Interviewer: How can a small helical binder grip exposed strands and loops, where greasy side chains lie among charges and backbone groups that water already satisfies? The target is the phosphatidylethanolamine-binding protein of Oedothorax gibbosus.

Target sequence: MSVNDSSENCIVYKSSKVVPDVVSVGPKLTALIRFDGVVVNMGNELTPTMVKDPPTSVHWPMEDQKFYTLCLTDPDAPSRDEPKLREWLHWLVVNVPHNTEIQSGSILAEYIGAAPPQGTGLHRYVFLVYKQQAKLDCDEKVLLGNSAKGRGNFKIEDFAKKYELGNPLAGNFFYARWDSYVENIQKHLGE

Starting minibinder, our first template: QIEELLKRLAKRFNEGFAEFLEDVLKEDPDSELYKAVKRYAEQLKEFDPEVYELFEELFKLAR

Backbone model:
Amino acid sequence: MSVNDSSENCIVYKSSKVVPDVVSVGPKLTALIRFDGVVVNMGNELTPTMVKDPPTSVHWPMEDQKFYTLCLTDPDAPSRDEPKLREWLHWLVVNVPHNTEIQSGSILAEYIGAAPPQGTGLHRYVFLVYKQQAKLDCDEKVLLGNSAKGRGNFKIEDFAKKYELGNPLAGNFFYARWDSYVENIQKHLGE
Amino acid sequence: QIEELLKRLAKRFNEGFAEFLEDVLKEDPDSELYKAVKRYAEQLKEFDPEVYELFEELFKLAR
């Protein structure tokens, strides 16, 4: 057990290859995340049905008068073996204030639940929280929850560099494989 | 006393954390949620010992 290490997380991000597939430096702290009836727990498997709606809670340490960026991204689109669309952006909210709900931030990508295609195996669904230096004025087009347009070939680390977000403060992730709810998501996206 | 610890912890986290912890304290200690939060608190020994001690006191009183 490493004394320098918060640290089981570091080991898990490396063994899952979230480092380096998504970020070069893994968050040391866990973001505490629940969906209705289930918890995200550093690489557990959840179903698309369980995560069809946004988390009921997301918690991380906050400093007064700071703003935060929250991202949910899938590096394994369309599959982990051939991730041609790495990454697929599922949720992106900037300017989340320390003292209010996440939806009070500036939504750049509306929530789309995990939607791994049938037969593609497990996908990683990675939550990342960044502390912002200042409130952001982002120039990205807002991505709507009823469209897949603009979601593929996202790179959270490029976004973080563009807006000087530094390394992620906190994170978590789960695995998901296809369940029949994915058909509902595909229909909603016009696919 | 539990209420005071919850208020102190909530000041260190984003909105809704006190209510979240109230839910955690209602869980069986063997539940996935309770264990996840206990594991989270252990991460804080090095990063924020003050918050770690608040979690430890909270779990002790809630037992």

Designer: It has to cover the greasy parts while replacing the hydrogen bonds it takes from water. Every structure and outcome here is computed, and none is measured.

Interviewer: What does Asn14Pro+Phe17Leu do to the binder?

Designer: It underperforms badly in silico. Asn14, in the loop after helix 1, hydrogen bonds to target His59 and the backbone of Val58 and Trp60. Proline, with no donor, rests against target His98 and Asn99 instead. Leu17 in helix 2 keeps target His59 but loses Leu32, and the binder repositions. Either change could be responsible.

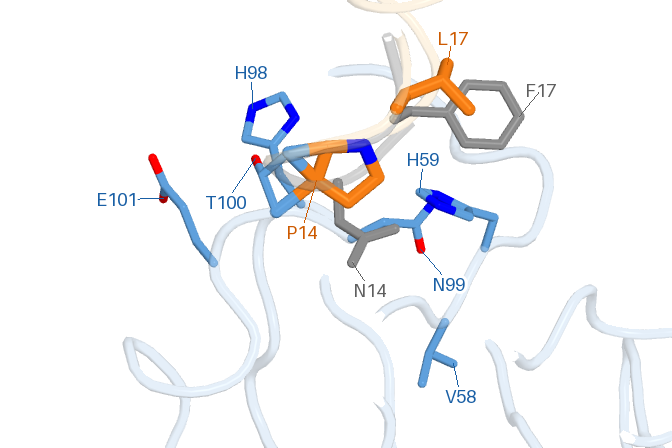
Asn14Pro+Phe17Leu near target Val58, His59 and His98 to Glu101, with old side chains gray, new ones orange and target residues blue. The close-ups each come from a single predicted structure, whose polar contacts are dashed; the text counts only contacts that most of the models share.

Interviewer: And Phe20Ile, in helix 2?

Designer: That scores below the template. The phenyl ring spans target Leu32, Arg34 and His59, while isoleucine touches only Arg34, and the binder settles differently. A short, branched side chain probably lacks the reach.

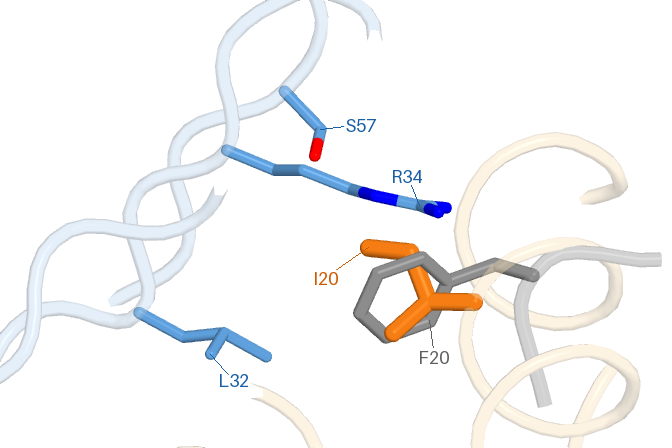
Phe20Ile beside target Leu32, Arg34 and Ser57, with the old binder overlaid on the new pose.

Interviewer: What about Asn14Val+Glu15Leu?

Designer: The predicted effect is strongly negative. Val14 lies against target Trp60 and Met62 but makes none of asparagine's hydrogen bonds. Leu15, early in helix 2, trades target Asn99 for Glu101 and adds a backbone bond to Thr100. I suspect the loss of Asn14, though the pairing leaves that open.

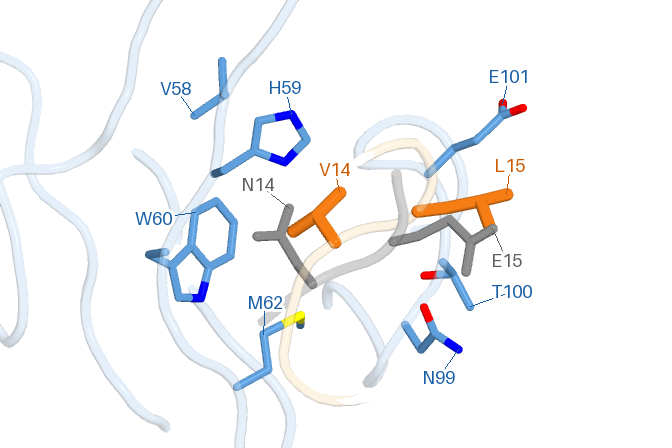
Asn14Val+Glu15Leu with target Val58 to Trp60, Met62 and Asn99 to Glu101.

Interviewer: How does Asp23Asn fare?

Designer: Far below the template. Asp23 in helix 2 forms a salt bridge with target Arg34. Asparagine, similar in size but neutral, finds no lasting partner, and binder Phe20 also loses Arg34. The charge seems to hold this part of the helix in place.

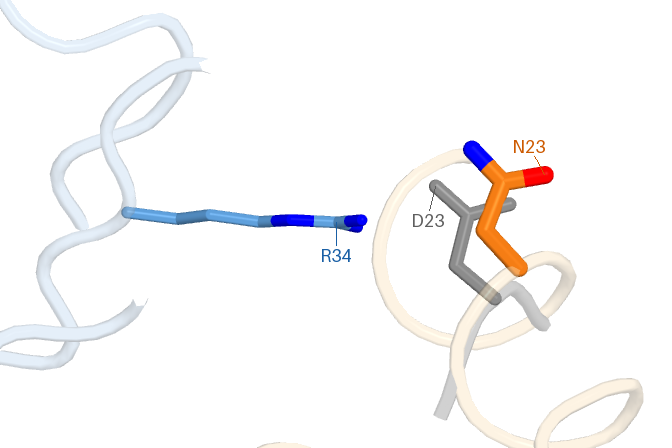
Asp23Asn next to target Arg34.

Interviewer: Take Phe13Met+Arg39His.

Designer: This mutant underperforms in silico. Met13 in helix 1 keeps the ring's contacts with target Trp60 and Pro61 and adds His59, but binder Asn14 loses its backbone pairing with Trp60. Position 39 in helix 3 only grazes the target with either residue. The contacts give no clear cause.

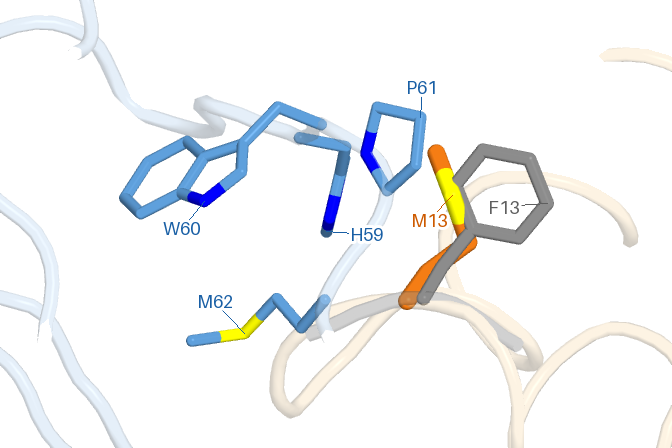
Phe13Met against target His59 to Met62.

Interviewer: What comes of Glu15Tyr+Phe17Glu?

Designer: A large negative predicted effect. Tyr15 gives up target Asn99 and Thr100, and Glu17 hardly meets the target where phenylalanine covered Leu32 and His59. The binder moves, and its Phe13 leaves Trp60 and Pro61. A carboxylate plausibly suits that greasy spot poorly, but neither change is tested alone.

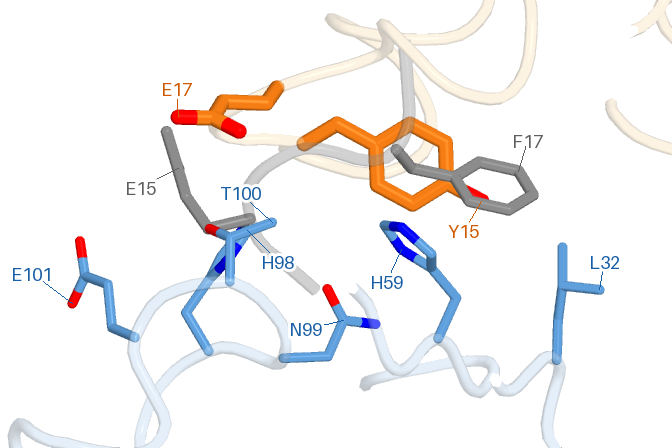
Glu15Tyr+Phe17Glu near target Leu32, His59 and His98 to Glu101.

Interviewer: And Tyr40Val, in helix 3?

Designer: It outperforms the template in silico and takes its place. Valine keeps tyrosine's contacts with target Thr30 and Leu32. Binder Val37 now reaches Leu32 too, and binder Lys11 bonds through its backbone to target His98, although Asn14 loses its backbone pairing with target Trp60. Less bulk may let the helix sit more comfortably.

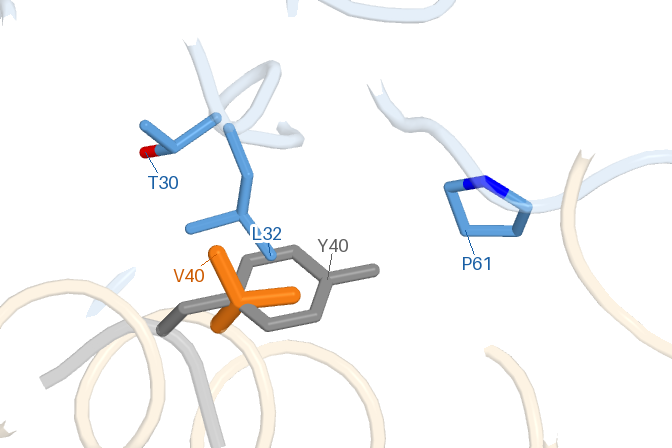
Tyr40Val beside target Thr30, Leu32 and Pro61.

Interviewer: What happens with Phe20Tyr?

Designer: It scores level with the template, so phenylalanine stays. The ring still covers target Leu32, Arg34 and His59, and now also meets Ser57. The hydroxyl appears to be tolerated without adding anything.

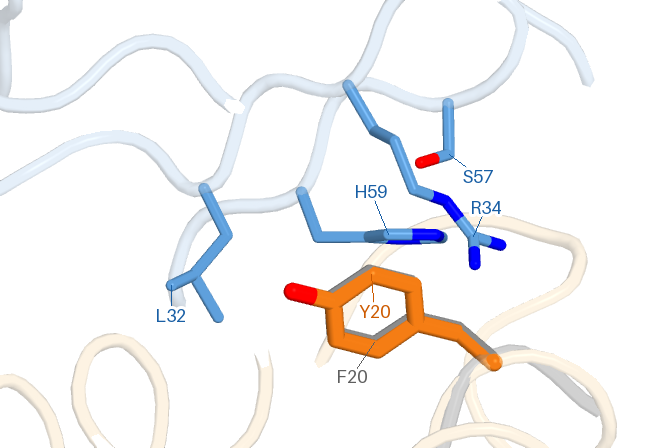
Phe20Tyr with target Leu32, Arg34, Ser57 and His59.

Interviewer: Then Phe20Met+Glu46Ser?

Designer: The predicted effect is about neutral, and the template stands. Met20 retains only target His59, and Ser46 in helix 3 drops glutamate's hydrogen bond to target Asn4. Binder Asn14 also loses its bonds to target Val58 and His59. The contacts don't explain why this costs so little.

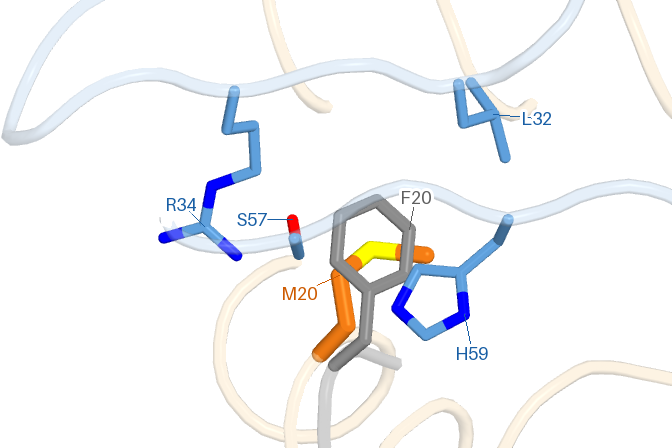
Phe20Met facing target Leu32, Arg34, Ser57 and His59.

Interviewer: And Phe20Trp?

Designer: Tryptophan scores below the template. It keeps target Leu32 and His59 and hydrogen bonds to Ser57, but lets go of Arg34. Binder Phe17 loses Leu32, and Asn14 its bonds to target Val58 and His59. The larger ring may displace its neighbours.

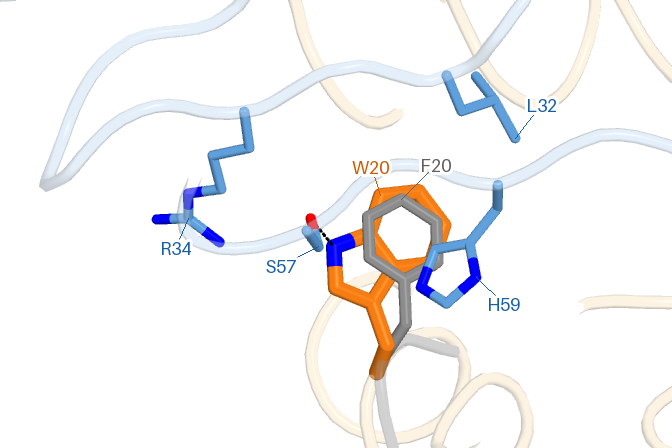
Phe20Trp among target Leu32, Arg34, Ser57 and His59.

Interviewer: What does Gln43Glu+Leu44Met do in helix 3?

Designer: The predicted effect is positive, making this the template. Glu43 keeps glutamine's hydrogen bonds to the side chain and backbone of target Thr30, and bonds to Asn9 as well. Leu44 only brushed target Leu29 and Pro61, whereas Met44 nestles against both, and binder Phe47 also gains Pro61. A charged acceptor and a longer greasy chain may both help, so they share the credit.

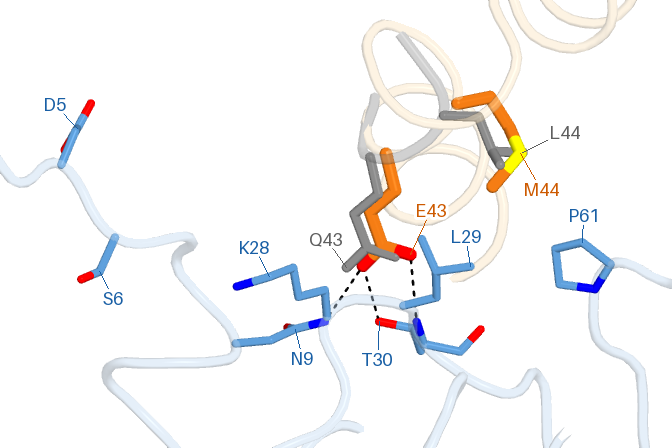
Gln43Glu+Leu44Met near target Asp5, Ser6, Asn9, Lys28 to Thr30 and Pro61.

Interviewer: How about Phe20Ile+Val40Tyr?

Designer: It falls far below the template in silico. Ile20 keeps target Ser57 and His59 but loses Leu32 and Arg34. Tyr40 adds target Pro61 to valine's contacts, while binder Arg12 loses its backbone bond to target Met62. Each residue was the poorer option in a single comparison, so both probably contribute.

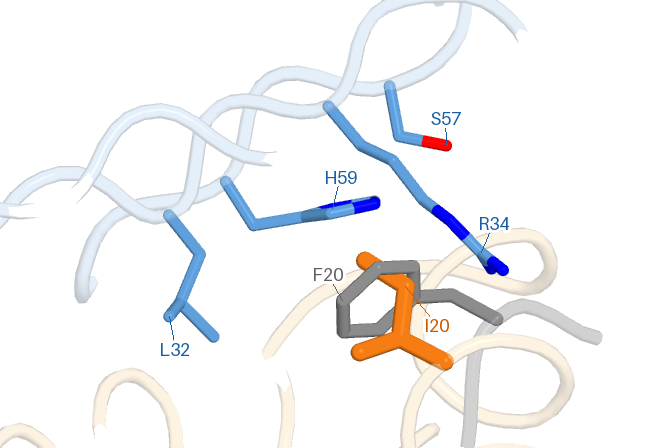
Phe20Ile alongside target Leu32, Arg34, Ser57 and His59.

Interviewer: And Phe20Tyr+Glu43Asp?

Designer: The pair underperforms in silico. Tyr20 matches phenylalanine's contacts. Asp43 keeps the hydrogen bonds to target Asn9 and Thr30 but no longer lies snugly against Thr30, and binder Phe47 loses target Pro61. Since Phe20Tyr alone was neutral earlier, the shorter acid is the likelier cause.

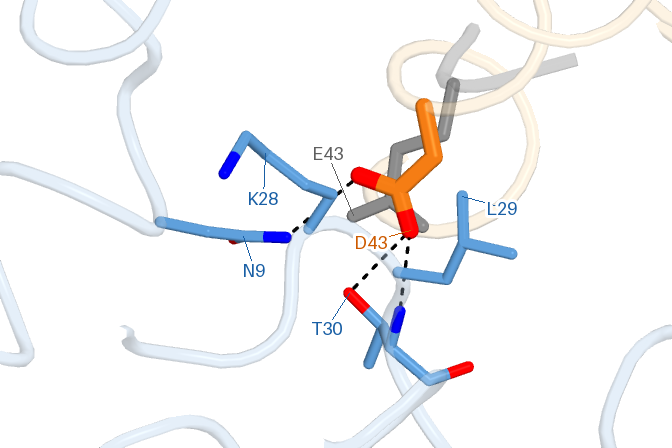
Glu43Asp with target Asn9 and Lys28 to Thr30.

Interviewer: Where does Phe20Met+Arg39His land?

Designer: About even with the template, which is kept. Met20 again holds only target His59. His39 exchanges arginine's hydrogen bond to target Asn41 for bonds to Asn9 and Thr30, and touches Glu8. Gains may offset losses, or neither change may matter much.

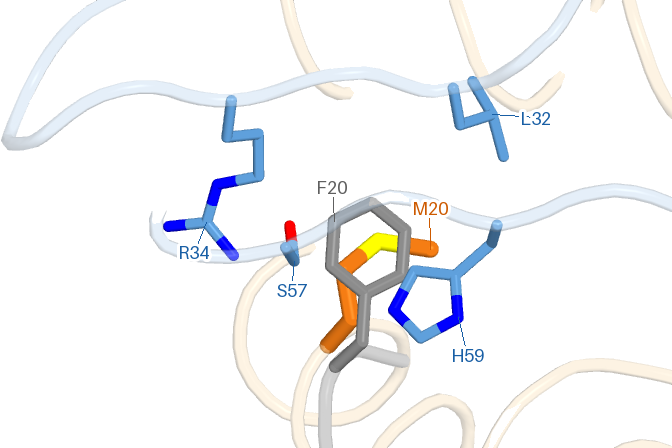
Phe20Met near target Leu32, Arg34, Ser57 and His59.

Interviewer: What of Phe13Trp+Val40Ile?

Designer: The predicted effect is sharply negative. Trp13 keeps target His59, Trp60 and Pro61 and bonds to the Trp60 backbone, while binder Asn14 loses its hold on that residue. Ile40 touches target Thr30 and Leu32, just as valine does. Both changes add bulk, so crowding is possible, but the contacts can't establish it.

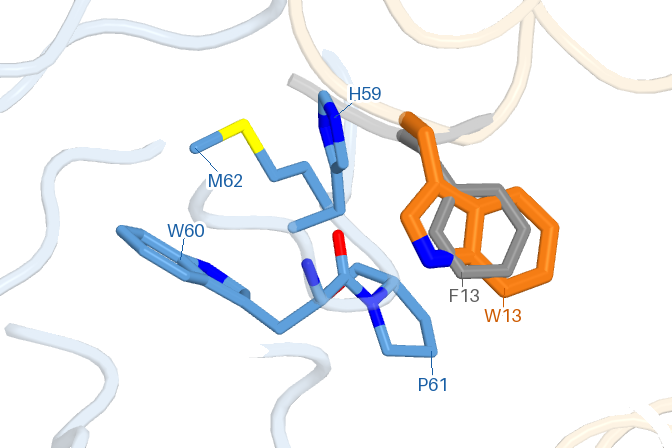
Phe13Trp beside target His59 to Met62.

Interviewer: And Glu15Pro+Gly16Ser?

Designer: This scores above the template and replaces it. Glu15 lay against target Thr100 and Glu101, whereas Pro15 meets Asn99 and Thr100. Gly16 scarcely touched the target, but Ser16 bonds to Glu101 through both backbone and hydroxyl. Binder Asn14 also gains Glu101, while losing its bond to the Trp60 backbone. Proline suits a helix's first turn and removes an acid beside an acid, and serine supplies a donor. Their effects can't be separated.

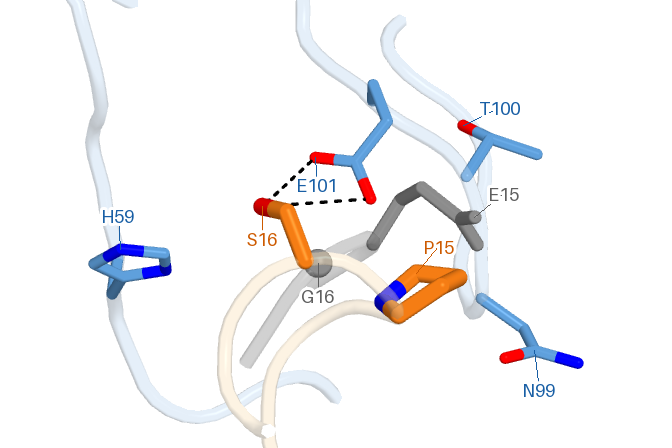
Glu15Pro+Gly16Ser with target His59 and Asn99 to Glu101.

Interviewer: Which design comes out best overall?

Designer: That last mutant, carrying Glu15Pro+Gly16Ser+Tyr40Val+Gln43Glu+Leu44Met. It scores far above the start, with a confidently predicted interface.

Final sequence: QIEELLKRLAKRFNPSFAEFLEDVLKEDPDSELYKAVKRVAEEMKEFDPEVYELFEELFKLAR

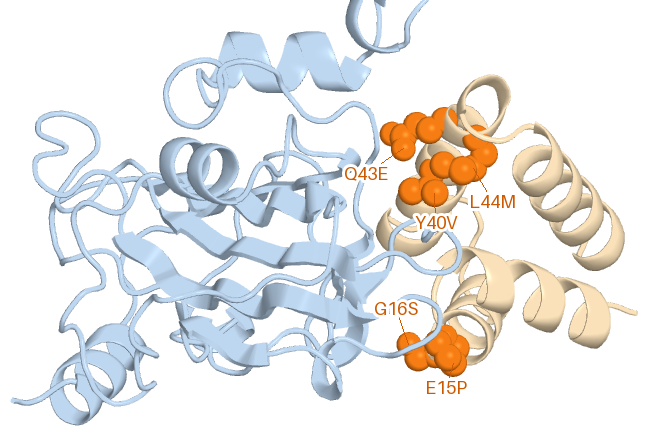
The final complex, with the target pale blue, the binder pale orange and side chains that differ from the start as orange spheres.

Interviewer: So what does this target want from a binder?

Designer: The predictions favor a greasy centre with well-placed polar partners around it. Binder Phe13 covers target His59 to Pro61, while Phe17 and Phe20 cover Leu32 and His59. Position 20 also accepts tyrosine and, in paired changes, methionine. In helix 3, they favor a small valine at 40, with Met44 and Phe47 over target Leu29 and Pro61.

Among polar contacts, they favor a negative charge at binder position 23 for target Arg34, and glutamate at 43 for target Asn9 and Thr30. Asn14, Pro15 and Ser16 together fit the region around target His59 and Asn99 to Glu101.

The clearest things to avoid are a neutral amide at 23, isoleucine or tryptophan at 20, and tyrosine at 40. Replacing Phe13, Asn14 or Phe17, or shortening Glu43, also looks unfavorable in the predictions, though that evidence comes only from paired changes.